Designing a minibinder for a bacterial nucleotidyl transferase domain

The starting design is a helical minibinder of 94 residues that lays its first two helices against a bacterial polymerase nucleotidyl transferase domain-containing protein. All structures and changes in binding described here come from computer predictions, and none has been measured.

Target sequence: MVDANVIELIKKYLNELKLNGIEISKAILFGSYARAEQHKNSDIDLLLISPLFDNGSNKYAGKIWQLTKVSNYKIEPIAVGEKRFKEDDVSPLLEIARIEGIEISFP

Starting binder: NAIIWAFILLLLRIIHRLLRRLQEARGEPDPEIEEELYRVMAVFDDNDDENFQFRRFFRRARIVLERLRDADPDNPDIRRAIRDIDDFVRRHVN

The two are predicted to dock like this:
Amino acid sequence: MVDANVIELIKKYLNELKLNGIEISKAILFGSYARAEQHKNSDIDLLLISPLFDNGSNKYAGKIWQLTKVSNYKIEPIAVGEKRFKEDDVSPLLEIARIEGIEISFP
Amino acid sequence: NAIIWAFILLLLRIIHRLLRRLQEARGEPDPEIEEELYRVMAVFDDNDDENFQFRRFFRRARIVLERLRDADPDNPDIRRAIRDIDDFVRRHVN
């Protein structure tokens, strides 16, 4: 079960993205935190899914990275377009997120 | 320019991890490093993908890494990251 403090931190980050014009349609926690195998130095691996990322544009990369400041840079974000998330069946990362990932509920 | 963008994104992740390690060692962010990070991120605000100023990004990212090196001189990962920028820029960015 994921620590409530980690979920609250993720929700804080997602809200900062929204306030900055980057609305995420689905956020999936994966990696060591999803497997309950994290240690204090582990990244919080977070998949950010949005139609904003569908055209391969890196327009948002800087702001996505900068806003992890609210987590003291603990959140490691990976941005993926909605089309790619639905259609890419060869990426090991996306398959790991689909299998073990924990979708984060947010308003 | 897909290779350059892949390297930019990788470099941001490397800097991200170095920042976290420094903050864990010191307990709080270094204001001078945070100011240089703002300057790196401003390259994204001033440009879209077609007009992205790759040389400016790498120059400012290198300055961040130099500040990190000064703050943690025994960390070989920082020196490696600086070398990787210099090598990549020489090979791929004119």
């Amino acid at each position: 079960m994921v620590d409530a403090n980690v979920i609250e931190l993720i929700k804080k980050y997602l809200n900062e993205l929204k306030l900055n014009g980057i609305e995420i349609s689905k956020a999936i926690l994966f990696g060591s935190y999803a497997r309950a195998e994290q240690h204090k130095n582990s990244d919080i691996d977070l998949l950010l899914i949005s139609p904003l990322f569908d055209n391969g544009s890196n327009k948002y990369a800087g702001k996505i990275w900068q806003l992890t400041k609210v987590s003291n840079y603990k959140i490691e974000p990976i941005a993926v377009g909605e089309k790619r998330f639905k259609e890419d069946d060869v990426s090991p990362l996306l398959e790991i997120a689909r299998i073990e990932g924990i979708e984060i509920s947010f308003p | 320019n897909a290779i350059i963008w892949a390297f930019i994104l990788l470099l941001l992740r490397i800097i991200h991890r170095l920042l976290r390690r420094l903050q864990e060692a010191r307990g709080e962010p270094d204001p001078e490093i945070e100011e240089e990070l703002y300057r790196v991120m401003a390259v994204f605000d001033d440009n879209d993908d077609e007009n992205f100023q790759f040389r400016r990004f790498f120059r400012r990212a290198r300055i961040v890494l130099e500040r990190l090196r000064d703050a943690d001189p025994d960390n070989p990962d920082i020196r490696r990251a600086i070398r990787d920028i210099d090598d990549f820029v020489r090979r791929h960015v004119n």

The binder's L12, I15, H16, L19, L37 and M41 gather around W65 on a target helix. Nearby, the binder's E34 hydrogen-bonds to the target's Y73, while its R13 and R20 form salt bridges with the target's E76 and D43, respectively. Each round changes the binder and compares the result with the best design so far.

Round 1 tries M41N in the second helix, where methionine rests against the target's G62, W65 and Q66. The substitution is expected to help and is carried forward. Asparagine leaves W65, stays against G62 and Q66, and hydrogen-bonds to Q66. A compact polar side chain may be a better neighbour for that glutamine.

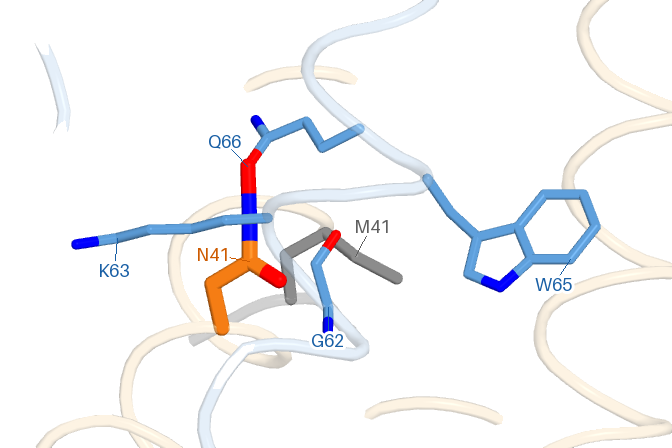
M41N beside the target's G62, K63, W65 and Q66, with the old side chain gray, the new one orange and target residues blue. Each close-up shows one of several predicted models, with close polar atoms joined by dashes; the discussion ignores those that don't recur across predictions.

Round 2 tests L37T+D45Q. The binder's L37 grazes the target's Q66 and Y73, and its D45 forms a salt bridge with the target's K63. The pair is expected to hurt badly, and the model no longer places the binder reliably. Removing the charge could be responsible, as could putting threonine, which is less comfortable in a helix, in place of leucine.

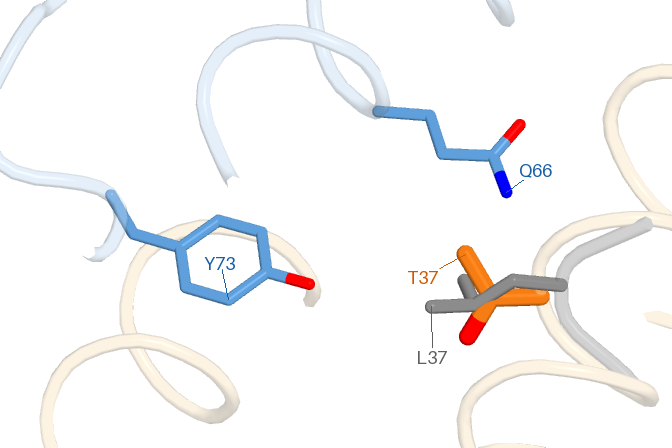
L37T near the target's Q66 and Y73, with the variant laid onto the earlier pose.

Round 3 makes Q53I, at a third-helix position with no consistent target contact. This is expected to hurt a great deal. No dependable binding arrangement emerges, and the contacts do not explain why.

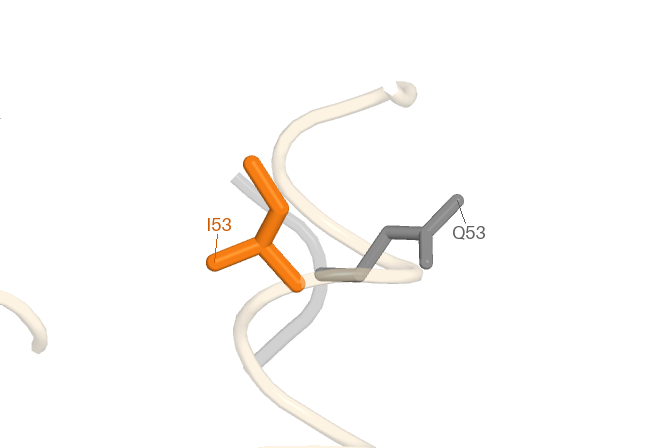
Q53I, with no target residue close enough to draw.

In round 4, L12F enlarges a leucine lying against the target's A61 and W65. Predicted binding is essentially unchanged, so leucine stays. The ring also reaches G62, but the binder's F44 loses that contact and its D45 loses the bridge to K63. Gains and losses may cancel.

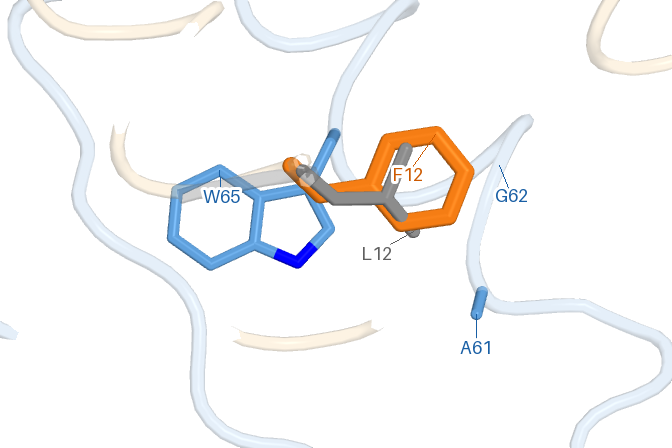
L12F with the target's A61, G62 and W65.

Round 5 combines E34K+L37A, replacing a glutamate hydrogen-bonded to the target's Y73 and the leucine that brushes Q66 and Y73. Together they are expected to hurt severely, leaving the binder's position uncertain. Lysine might be repelled by the target's nearby K69, and alanine might leave a gap, but the two effects cannot be separated.

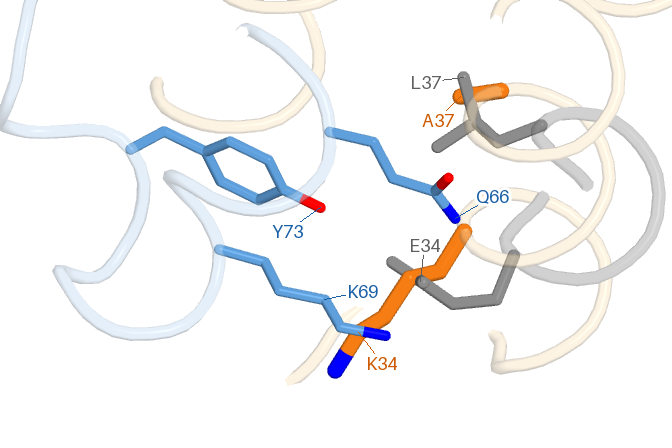
E34K+L37A near the target's Q66, K69 and Y73, with the variant laid onto the earlier pose.

Round 6 reverses a charge with R79D, in the fourth helix and out of regular reach of the target. The reversal is expected to hurt. Aspartate makes no steady contact either, but the first helix's contacts shift, with L12 leaving the target's A61 and R13 leaving W65. Any effect is presumably indirect.

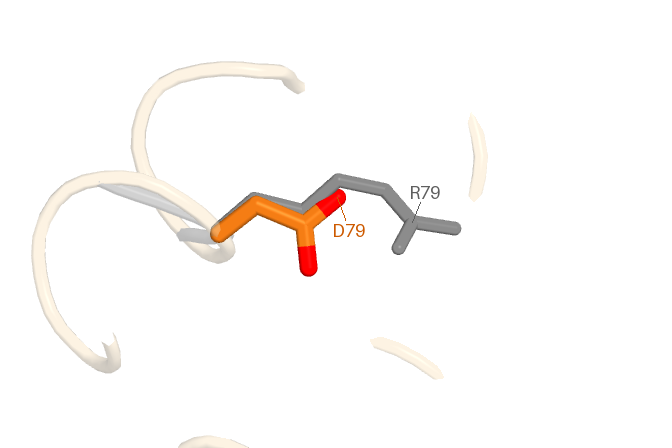
R79D, with the old binder laid onto the new pose and no target residue close enough to draw.

Round 7 brings L9I, where leucine just skims the target's N58 and A61. The swap is expected to hurt. Isoleucine skims the same residues, so the contacts offer little explanation, though its branching next to the backbone may suit the helix less well.

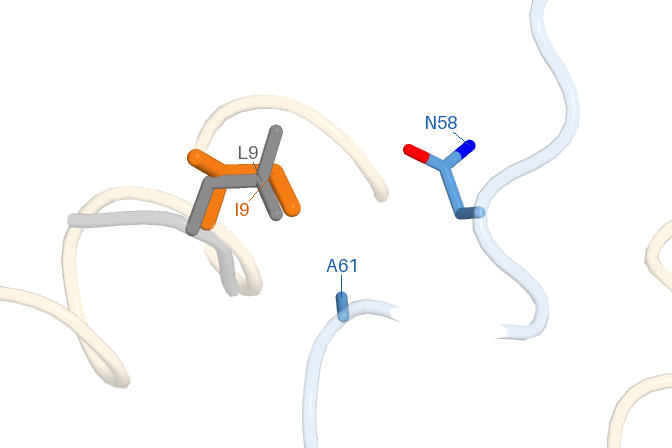
L9I near the target's N58 and A61.

In round 8, Y38L replaces a tyrosine resting on the target's Q66. It is expected to hurt, and the model cannot settle on a complex. Leucine may lack the reach and flat face that let tyrosine cover the glutamine.

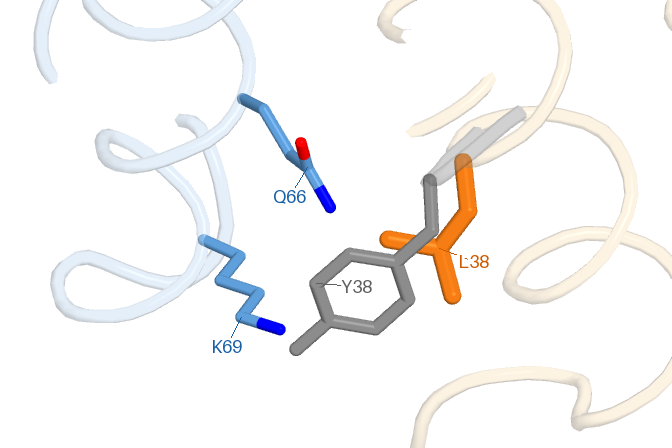
Y38L with the target's Q66 and K69.

Round 9 pairs E24K+L37Q. The binder's E24 only brushes the target's N41, and its L37 lightly touches Q66 and Y73. These substitutions are expected to hurt heavily, with no trustworthy placement. Every variant lacking L37 has fared this way, which suggests that the leucine supports the interface, but each also carries another substitution.

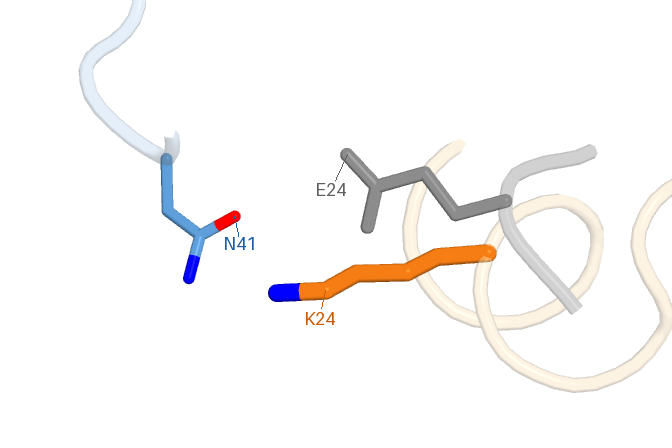
E24K near the target's N41.

Round 10 introduces N51D+I85F, in the third and fourth helices, where neither original residue keeps contact with the target. The combination is expected to help greatly and becomes the best design so far. Neither new residue engages the target. Elsewhere, the binder's R13 gains a hydrogen bond to the backbone of the target's P77 and leans on I78, and its E34 settles against Y73, while its H16 gives up its hydrogen bonds. Changes within the binder may reposition its contact helices, though neither substitution can be credited alone.

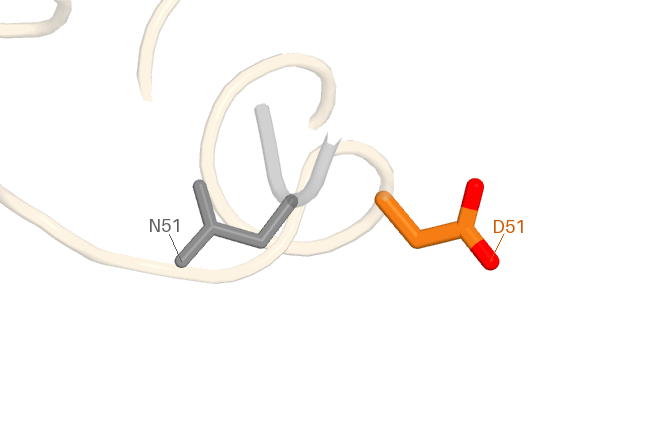
N51D, with the old binder laid onto the new pose and no target residue close enough to draw.

Round 11 tries N41A, trimming the binder asparagine that now lies against the target's G62 and Q66. The trim is expected to hurt substantially. Alanine touches G62, W65 and Q66, while the binder's R13 trades its salt bridge with the target's E76 for bridges with the target's D43 and D45. Without the polar amide, the binder may sit differently.

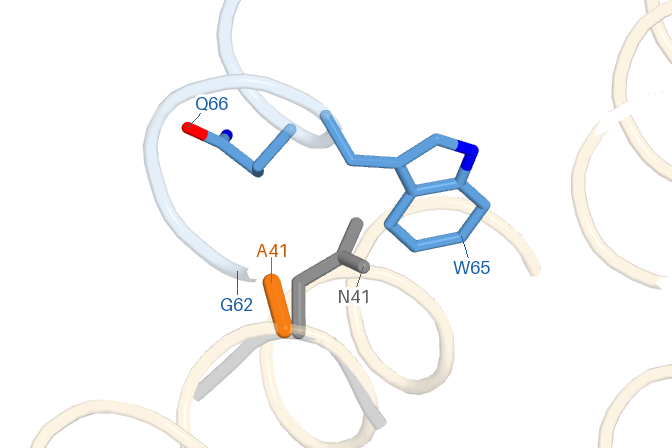
N41A with the target's G62, W65 and Q66.

Round 12 tests F44W, at a loop phenylalanine that makes only glancing contact with the target's K59 and G62. It is expected to hurt a lot. Tryptophan presses against K59, but the binder's R13 loses P77 and I78, and its R17 loses a salt bridge with the target's D43. The larger ring may tilt the binder away from those partners.

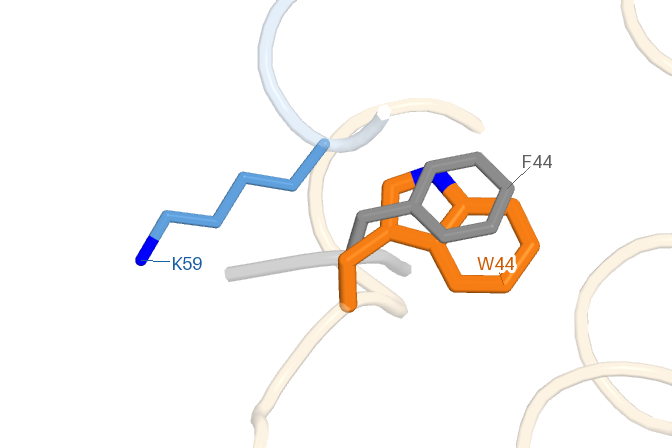
F44W beside the target's K59, with the old binder laid onto the new pose.

In round 13, F52S replaces a third-helix phenylalanine that has no lasting target contact. The substitution is expected to help, and it joins the best design so far. Serine also stays clear of the target, and the contacts give no reason for the gain.

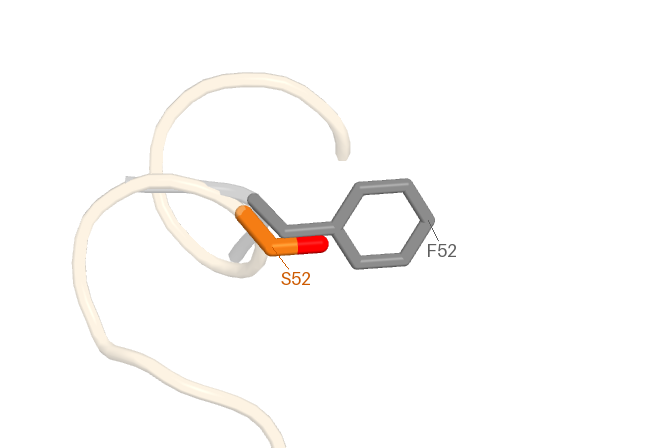
F52S, with no target residue close enough to draw.

Round 14 makes H16V, where histidine nestles against the target's W65 and Y73. Valine is expected to hurt sharply, and no convincing complex forms in the model. A short, branched side chain probably cannot bridge the two aromatic residues as histidine's ring does.

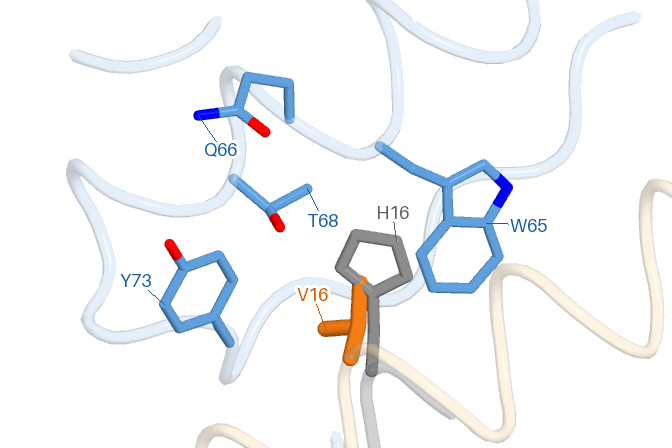
H16V with the target's W65, Q66, T68 and Y73.

Round 15 combines P29E+N41Y. The binder's P29 lies in a loop without regular target contact, and its N41 rests on the target's G62 and Q66. The pair is expected to hurt. Glutamate forms a salt bridge with the target's K69 and tyrosine touches G62, W65 and Q66, but the binder's R13 loses its bonds to E76 and P77. Tyrosine's bulk or the loss of proline's stiffness could outweigh the new bridge.

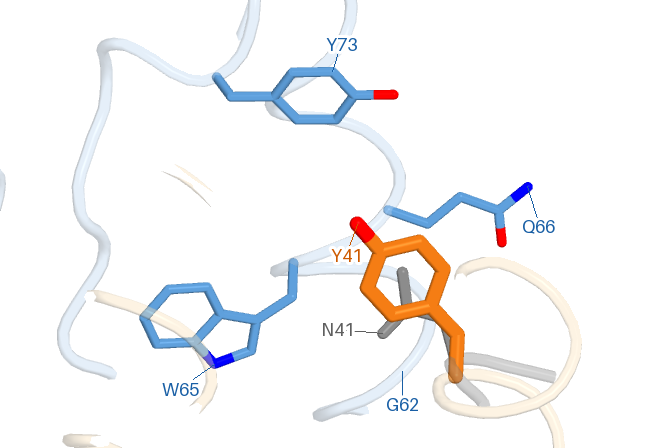
N41Y with the target's G62, W65, Q66 and Y73.

Round 16 tries R20I. This arginine forms a salt bridge with the target's D43, hydrogen-bonds to the backbone of the target's N41 and Y73, and lies along Y73 and K74, despite K74's like charge. The substitution is expected to hurt severely, leaving no reliable placement. Isoleucine offers neither charge nor side-chain hydrogen bonds, which likely explains the loss.

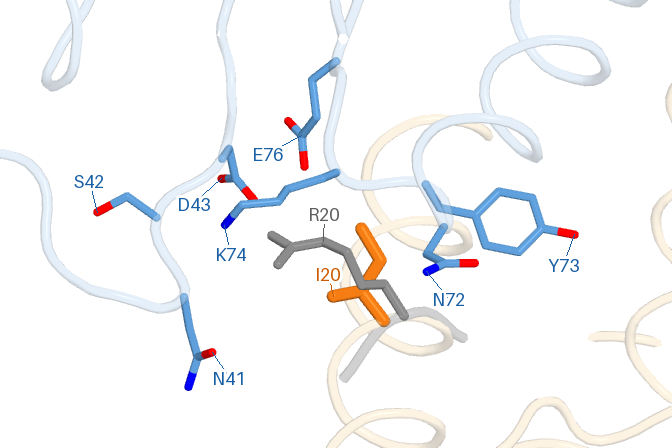
R20I among the target's N41, S42, D43, N72, Y73, K74 and E76, with the variant laid onto the earlier pose.

Round 17 tests W5R, replacing a tryptophan that covers the target's N58. It is expected to hurt greatly, and the binder's position becomes uncertain. Flexible, charged arginine may be a poor stand-in for a broad ring at this end of the interface.

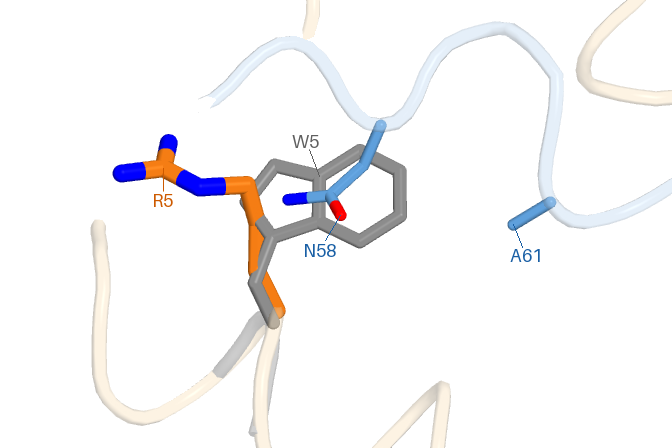
W5R near the target's N58 and A61, with the variant laid onto the earlier pose.

The best design overall carries M41N+N51D+F52S+I85F. It is predicted to bind far better than the start, with a confidently modelled interface.

Final binder: NAIIWAFILLLLRIIHRLLRRLQEARGEPDPEIEEELYRVNAVFDDNDDEDSQFRRFFRRARIVLERLRDADPDNPDIRRAIRDFDDFVRRHVN

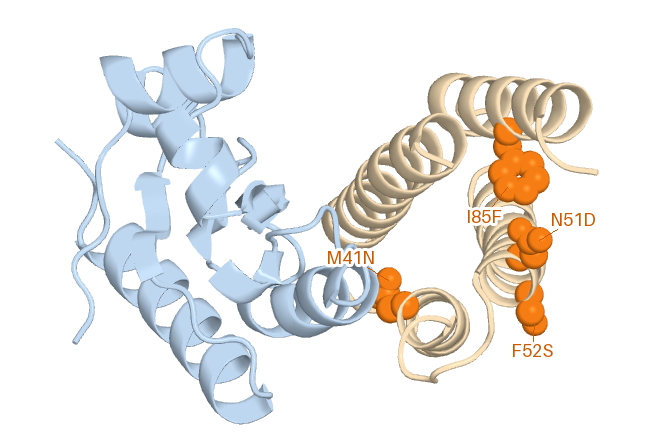
The final complex, with the target pale blue, the binder pale orange and side chains that differ from the start as orange spheres.

For this target, the predictions favor a first helix that covers W65 and Y73 and presents positive charges to D43 and E76. On the binder, that means a ring at H16, leucine or phenylalanine at position 12, and L19 against the target's Y73. The binder's R20 ties down the target's D43 and nearby backbone, supported by R13 and R17, while W5 supplies a broad ring over the target's N58.

Along the second helix and following loop, the predictions favor the binder's compact, polar N41 and aromatic Y38 beside the target's Q66. Acidic binder residues E34 and D45 meet the target's K69 and K63. These two and L37 look worth keeping, although they are only changed in paired substitutions.

The predictions argue against shrinking binder positions 16 and 41, removing the arginine at 20, enlarging F44 to tryptophan, or using isoleucine at 9. Positions away from the target also matter: the models favor N51D+I85F and F52S but disfavor Q53I and R79D, so a residue without target contacts is not necessarily free to change.